Engineer: An arginine in a basic loop of the target, a DUF4873 domain-containing protein from Pseudonocardiaceae, meets acidic side chains from both chains of our antibody Fv.

The target is: MSADDEDGYTGPAQVVVEGTEIAVEVELRGHFQPIDGYYRWYGRIAPNAELDRLCGGRRKKGEIRTPDGSATGELSDPDPWGRYRILGTSTPPFTVPTTLAAVPE

The starting design, numbered sequentially along each chain, is: VH: EVQLVESGGGLVQPGGSLKLSCAASGFTFSNFYMNWVRQAPGKGLEWVARIDTKPFFYDTYYADSVKDRFTISRDDSKNTAYLQMNNLKTEDTAVYYCAREDPFESKSFDYWGQGTLVTVSS VL: QTVVTQEPSLTVSPGGTVTLTCGSSTGAITESDYVNWVQQKPGQAPRGLIGSISNRLSGTPARFSGSLLGGKAALTLSGVQPEDEAEYYCLLLFGGYDVFGGGTKLTVL

Folding the sequences together gives this model.
Amino acid sequence: MSADDEDGYTGPAQVVVEGTEIAVEVELRGHFQPIDGYYRWYGRIAPNAELDRLCGGRRKKGEIRTPDGSATGELSDPDPWGRYRILGTSTPPFTVPTTLAAVPE
Amino acid sequence: EVQLVESGGGLVQPGGSLKLSCAASGFTFSNFYMNWVRQAPGKGLEWVARIDTKPFFYDTYYADSVKDRFTISRDDSKNTAYLQMNNLKTEDTAVYYCAREDPFESKSFDYWGQGTLVTVSS
Amino acid sequence: QTVVTQEPSLTVSPGGTVTLTCGSSTGAITESDYVNWVQQKPGQAPRGLIGSISNRLSGTPARFSGSLLGGKAALTLSGVQPEDEAEYYCLLLFGGYDVFGGGTKLTVL
């Protein structure tokens, strides 16, 4: 394990909104929040016209699937370049390195 | 117990400014989006502004009717949200409520303060 | 401009059942949307009842239920009590802004 292996995923993914699967490119991050004790994950989805049309300007529940896992999150708040935000808690849609969590034992 | 307490309302002339505060207690303030919602006399609720949490960069959002005149902010170390209102107009007269929003679960506006009255008149 | 539409007023007898609806000018409401229901009794601050269309919030009596009905969000009160006399707002969440409906005044008599 190297220090360059951060919690997250960057690359191709699928987003499912209302049963419609859309191929997207994502950059996801996550971390455990020590103060409140919850794992949080979030990121951006590259501009995608079909996603924008399906969301219709609303905040939407959606599933995001990567090669490493899947999770449900909120899709919302595109930036000026049209990149949608996605966020969620608990199990992220990517692998969390367990080596760091197990090493102190 | 969850509590939200607004303060800073009062009478102000058109073109004037006020800063509202929303003091929070009984929950982990930094985990919640904070919203301002207003209610003009005898009217319904109108969403005014939202401020996100630190992981989402404290991003802010405004209703078109107040954009560029109002600024929402928060201080997580003081468990307080704020609404700076500039260039006030008579149509800004309302009771101003703060409400918390859970960004992850139901997106619910579950707890509200009791409100603070802002009156804009000449 | 986005409009969220509710019945202006409804009347129900104590013990009766009433359904309030919430529709959007931007298209049908589906299970993937976020809709809140908020209660405001006369002279009081609002409080949340329902989040995410159907999720009953803490302290919300079981006689309140949220659902979808014909492309609208719906709030159903079964076994209505006199203390349910209030104004009920739906709130639909958008990217970068949120929109309240005009409110439904529920009269219990």

Analyst: That is target Arg59, paired with heavy Glu101 and light Asp98. Every structure and effect on binding here comes from computation, not experiment.

Engineer: What does isoleucine in place of heavy Pro55, in CDR-H2, do?

Analyst: It is expected to enhance affinity. Proline has no lasting contact, whereas isoleucine rests against target Tyr42, plausibly burying part of that ring. This becomes the running best, on which the next step builds.

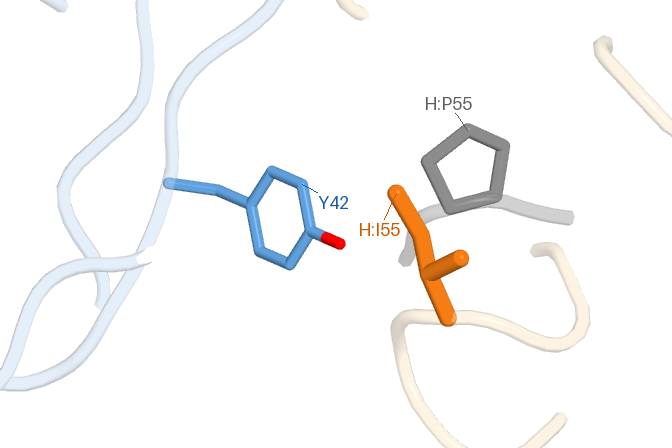
Isoleucine in place of heavy Pro55 beside target Tyr42, with the old side chain gray, the new orange and target residues blue. Throughout, dashed lines are the polar contacts of just the one model drawn; some don't hold up in repeat predictions, and the text doesn't count them.

Engineer: How about leucine in place of heavy Phe56, aspartate in place of heavy Glu105, histidine in place of light Tyr34 and methionine in place of light Phe94?

Analyst: Together they are expected to hurt and are dropped. Leucine loses target Tyr42, and methionine loses target Gly57 and a backbone hydrogen bond to Arg59. Histidine keeps tyrosine's partners, while aspartate escapes a like charge, target Asp36. No single replacement can be blamed.

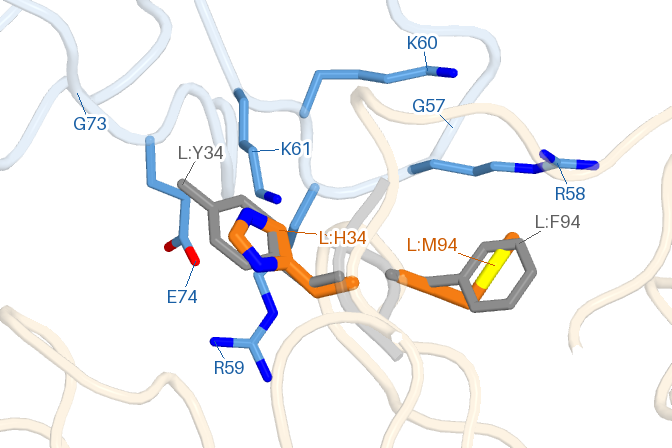
Histidine at light 34 and methionine at light 94, near target Gly57 through Lys61.

Engineer: And serine in place of heavy Asn31, tyrosine in place of heavy Phe104, valine in place of light Thr26 and isoleucine in place of light Phe94?

Analyst: That set is computed to be unfavorable. Target Arg58 loses hydrogen bonds from light positions 24, 26 and 27, which may contribute. Serine's hydrogen bond goes to target Arg40 instead of Gln33, and tyrosine trades target Tyr42 for Thr89.

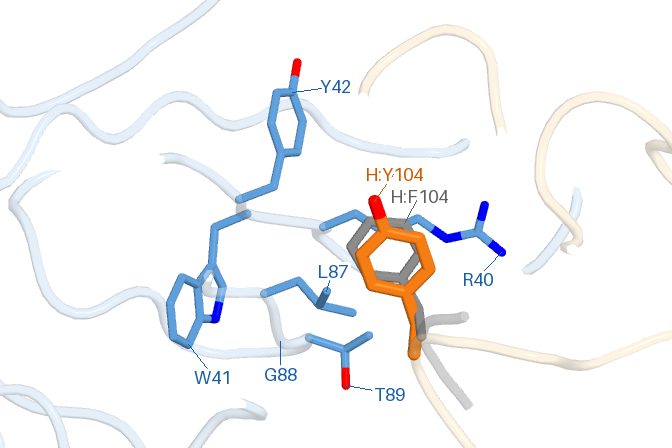
Tyrosine in place of heavy Phe104, near target Arg40, Leu87 and Thr89.

Engineer: What about isoleucine in place of light Gly95, in CDR-L3?

Analyst: This is expected to help and joins the running best. The backbone hydrogen bond with target Gly57 remains, and the new side chain lies against target Gly57, Arg58, Arg59, Pro78 and Tyr84. It probably fills space that glycine leaves empty.

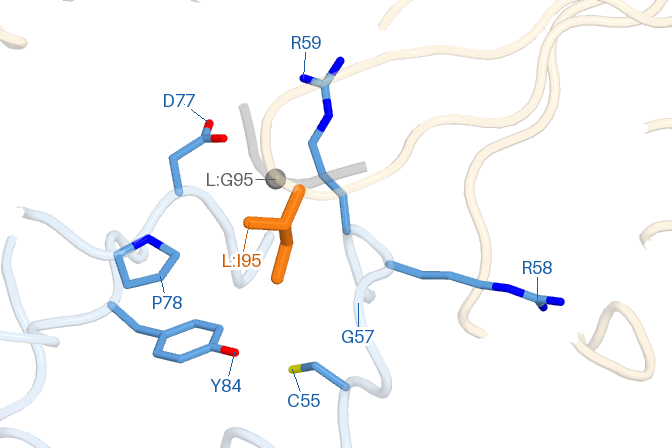
Isoleucine in place of light Gly95, near target Gly57, Pro78 and Tyr84.

Engineer: Methionine in place of heavy Phe56?

Analyst: Predicted affinity holds level, so phenylalanine stays. Both cover target Tyr42, Arg85 and Leu87, suggesting that a flexible nonpolar chain can stand in for the ring.

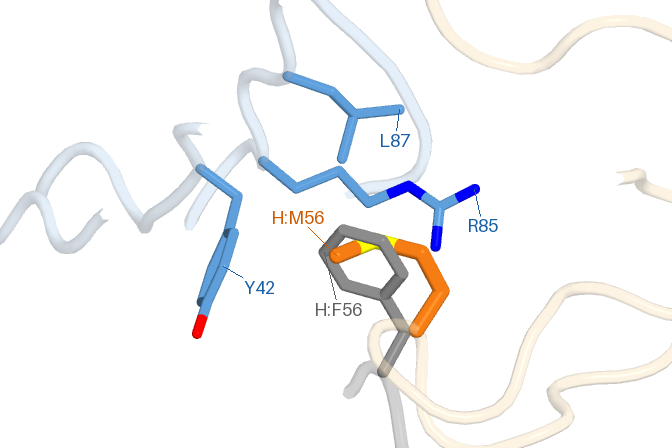
Methionine in place of heavy Phe56, near target Tyr42, Arg85 and Leu87.

Engineer: Suppose we combine valine in place of heavy Asn31, glutamate in place of heavy Phe104, glutamine in place of light Ser32 and tryptophan in place of light Tyr34?

Analyst: The step is computed to be neutral and is not kept. Glutamate exchanges phenylalanine's packing for a salt bridge with target Arg40, and tryptophan bonds to the target Lys60 backbone. Valine and glutamine give up side-chain hydrogen bonds, so gains and losses may cancel.

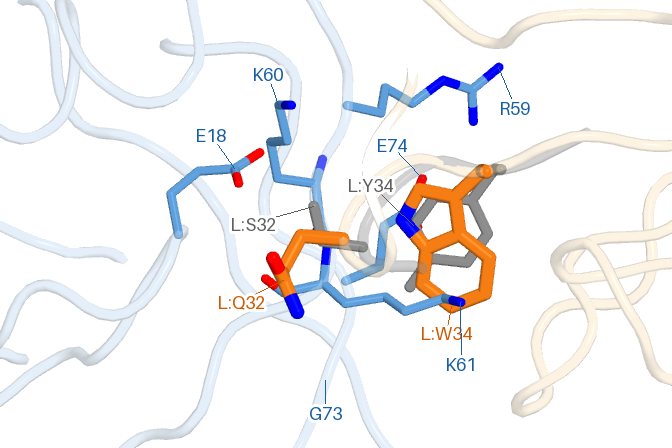
Tryptophan at light 34 and glutamine at light 32, near target Glu18, Lys60 and Lys61.

Engineer: Glycine in place of heavy Ser106, in CDR-H3?

Analyst: No change in affinity is expected. Neither residue engages the target consistently, and serine stays.

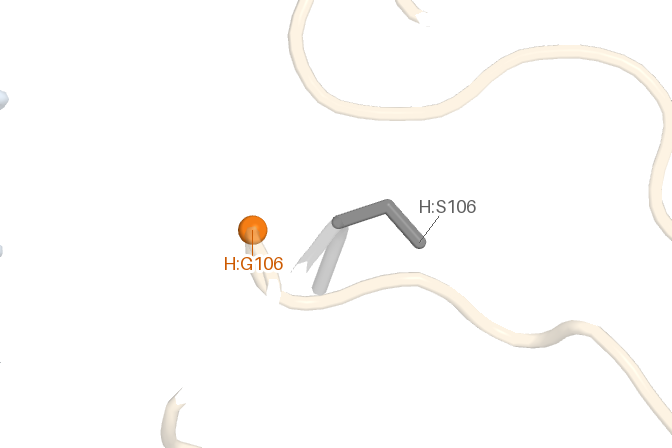
Glycine in place of heavy Ser106, with no target residue close enough to draw.

Engineer: Glutamine in place of light Thr26, in CDR-L1?

Analyst: It is expected neither to help nor to hurt. Glutamine preserves the hydrogen bond to target Arg58, leans on that residue and reaches the target Gly56 backbone. The contacts don't explain why this brings no gain. Threonine stays.

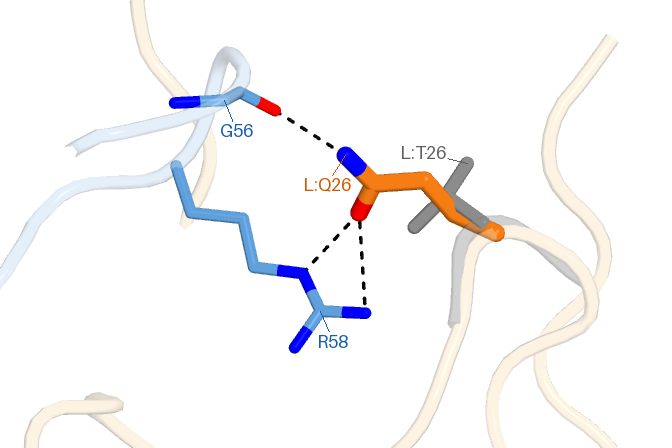
Glutamine in place of light Thr26, near target Gly56 and Arg58.

Engineer: Valine in place of heavy Pro103, in CDR-H3?

Analyst: The prediction matches the running best, which stands. Proline grazes target Glu74 and Leu87, while valine sits more firmly on Leu87, apparently too small a gain to matter.

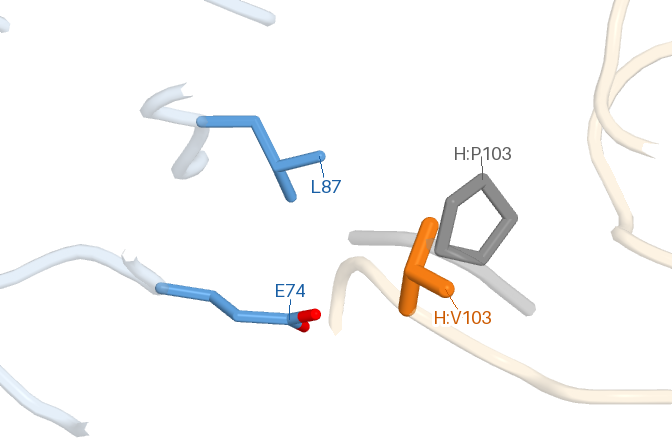
Valine in place of heavy Pro103, near target Glu74 and Leu87.

Engineer: Glutamate in place of light Leu93, in CDR-L3?

Analyst: Its computed effect is neutral, so leucine remains. Glutamate keeps the backbone bond and packing with target Arg59 and adds a salt bridge there. Repulsion from nearby target Glu74 may offset that.

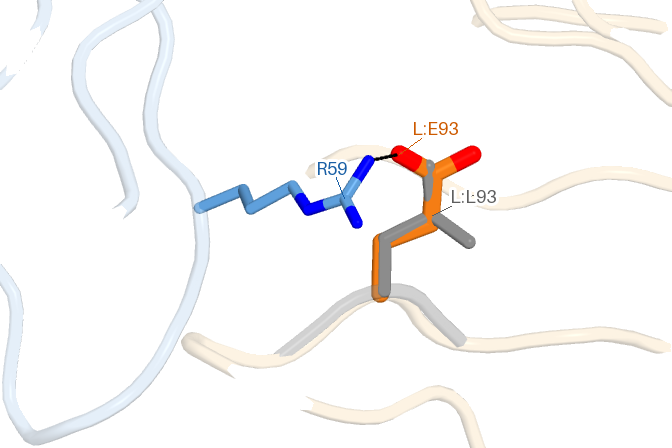
Glutamate in place of light Leu93, beside target Arg59.

Engineer: Arginine in place of heavy Thr28, in CDR-H1?

Analyst: Affinity is expected to stay about the same, and threonine is retained. A glancing contact with target Ile35 becomes fuller packing, which seems to count for little.

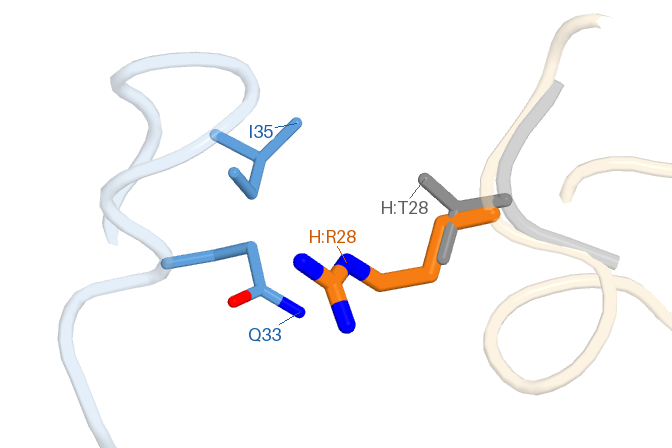
Arginine in place of heavy Thr28, near target Gln33 and Ile35.

Engineer: Methionine in place of heavy Glu101, in CDR-H3?

Analyst: That is computed to make no real difference and is not adopted. The salt bridge to target Arg59 disappears with nothing in return. Perhaps light Asp98 is partner enough for that arginine.

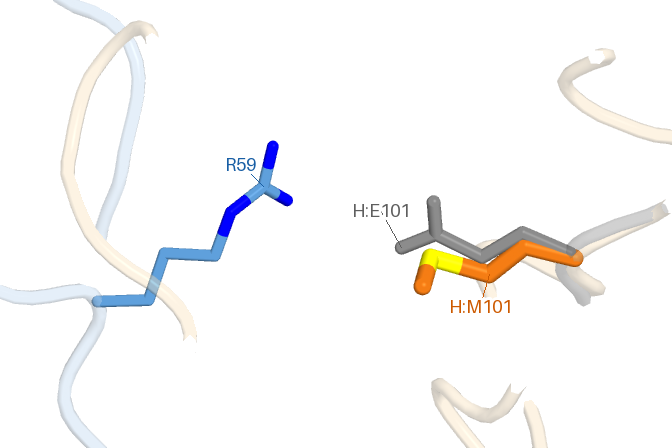
Methionine in place of heavy Glu101, near target Arg59.

Engineer: What of isoleucine in place of heavy Asp59, glutamate in place of light Asp33, and tyrosines in place of light Phe94 and Ile95?

Analyst: They are expected to reduce affinity greatly and are discarded. Heavy 59 loses its salt bridge to target Arg85, light 33 its bridge to target Lys60, and light 94 its backbone bond to target Arg59. Tyrosine at light 95 touches more of the target, but the combined polar losses may outweigh that.

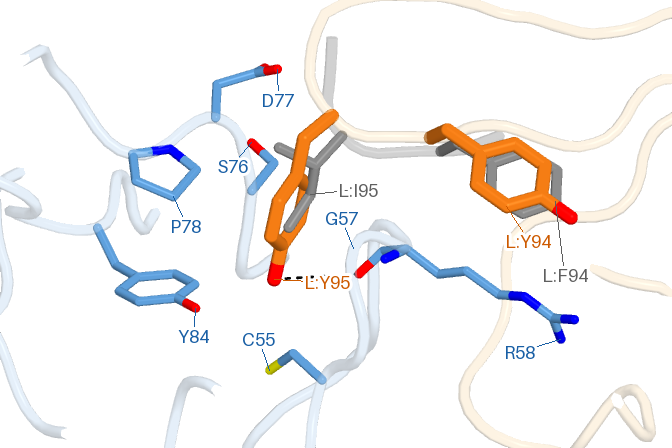
Tyrosines at light 94 and 95, near target Arg58, Pro78 and Tyr84.

Engineer: And serine in place of heavy Asn31, glutamine in place of heavy Pro103, histidine in place of light Thr30 and leucine in place of light Phe94?

Analyst: The combination is computed to be favorable, and all four enter the running best. Leucine keeps phenylalanine's contacts with target Arg58 and Arg59. Yet serine and histidine lose hydrogen bonds to target Gln33 and Glu18 respectively, glutamine only skims the surface, and heavy Phe104 shifts from target Arg40, Leu87 and Gly88 toward Tyr38. The contacts don't explain the gain.

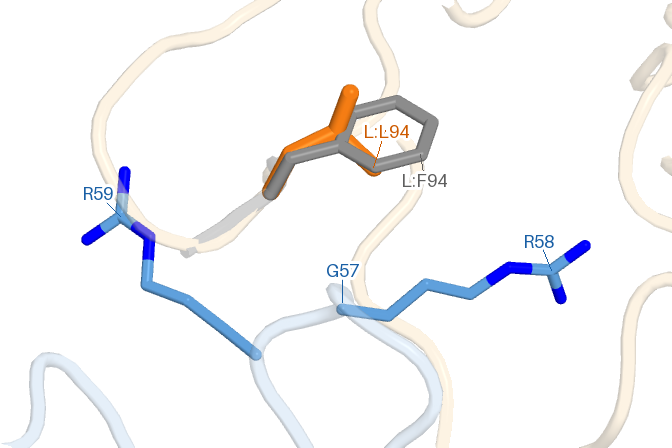
Leucine in place of light Phe94, near target Gly57, Arg58 and Arg59.

Engineer: How about methionine in place of heavy Phe56, aspartate in place of light Glu31, glycine in place of light Leu94 and leucine in place of light Ile95?

Analyst: This step is expected to hurt, so the running best stands. Glycine gives up packing against target Arg58, and methionine here misses target Leu87. Either loss could matter. Aspartate keeps the backbone bond to target Lys61, and leucine retains isoleucine's partners.

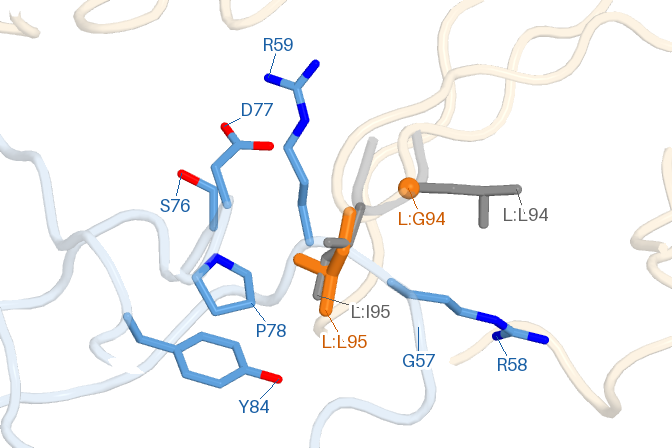
Glycine at light 94 and leucine at light 95, near target Arg58, Pro78 and Tyr84.

Engineer: Valine in place of heavy Ile55, tyrosine in place of light Leu94, and arginines in place of light Ile95 and Gly96?

Analyst: These are expected to reduce affinity and are left out. Valine keeps target Tyr42 but loses His31. Arginine at light 95 gains a salt bridge to target Asp52 but no longer lies against target Arg58. Extra positive charge beside the basic loop may be costly, though nothing isolates it.

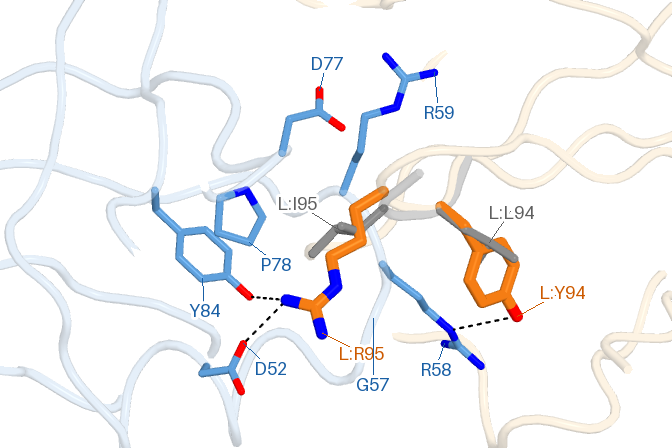
Tyrosine at light 94 and arginine at light 95, near target Asp52, Arg58 and Tyr84.

Engineer: Glutamate in place of light Leu94?

Analyst: Predicted affinity is essentially unchanged, and leucine stays. Packing with target Arg58 and the backbone bond to Arg59 fade to marginal contact. General attraction to the basic loop might compensate.

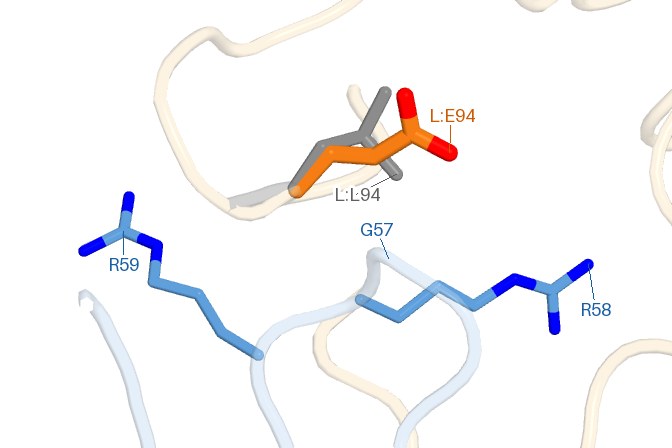
Glutamate in place of light Leu94, near target Gly57, Arg58 and Arg59.

Engineer: Threonine in place of heavy Phe104?

Analyst: It is computed to be neutral and is not kept. Phenylalanine covers target Tyr38 and Thr89, while threonine only brushes Thr89, so the ring appears dispensable here.

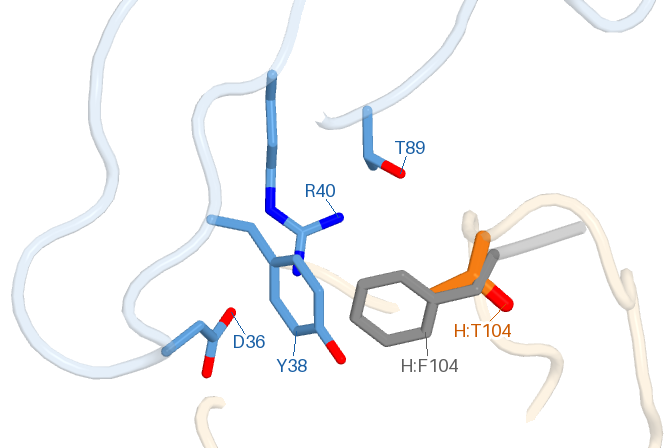
Threonine in place of heavy Phe104, near target Tyr38 and Thr89.

Engineer: Which design is best overall?

Analyst: The one carrying heavy Ser31, Ile55 and Gln103 with light His30, Leu94 and Ile95. Together these are expected to enhance affinity greatly over the start, and the interface is modelled with confidence.

Its sequence is: VH: EVQLVESGGGLVQPGGSLKLSCAASGFTFSSFYMNWVRQAPGKGLEWVARIDTKIFFYDTYYADSVKDRFTISRDDSKNTAYLQMNNLKTEDTAVYYCAREDQFESKSFDYWGQGTLVTVSS VL: QTVVTQEPSLTVSPGGTVTLTCGSSTGAIHESDYVNWVQQKPGQAPRGLIGSISNRLSGTPARFSGSLLGGKAALTLSGVQPEDEAEYYCLLLLIGYDVFGGGTKLTVL

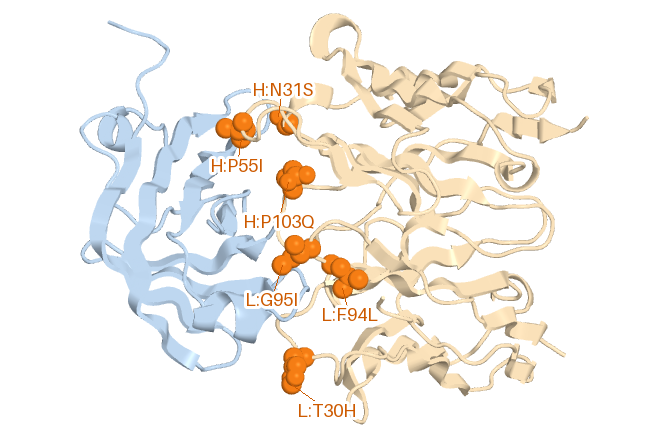
The final complex, target pale blue and binder pale orange, with side chains that differ from the start as orange spheres.

Engineer: So what does this target want from a binder?

Analyst: The predictions favor nonpolar packing added to a charge-matched interface. The clearest choices are isoleucine at heavy 55, against target His31 and Tyr42, and at light 95, against target Pro78 and Tyr84. Heavy 56 suits a large hydrophobic side chain spanning target Tyr42 and Leu87.

The favored designs also keep heavy Asp52 and Asp59 facing target Arg85, light Asp33 and Asp98 facing the basic loop, and CDR-L1 hydrogen bonds to target Arg58. Heavy 28, 101, 104 and 106 appear tolerant. The predictions argue against removing several of those polar contacts together, or placing paired tyrosines or arginines in CDR-L3, though those warnings rest on combined replacements.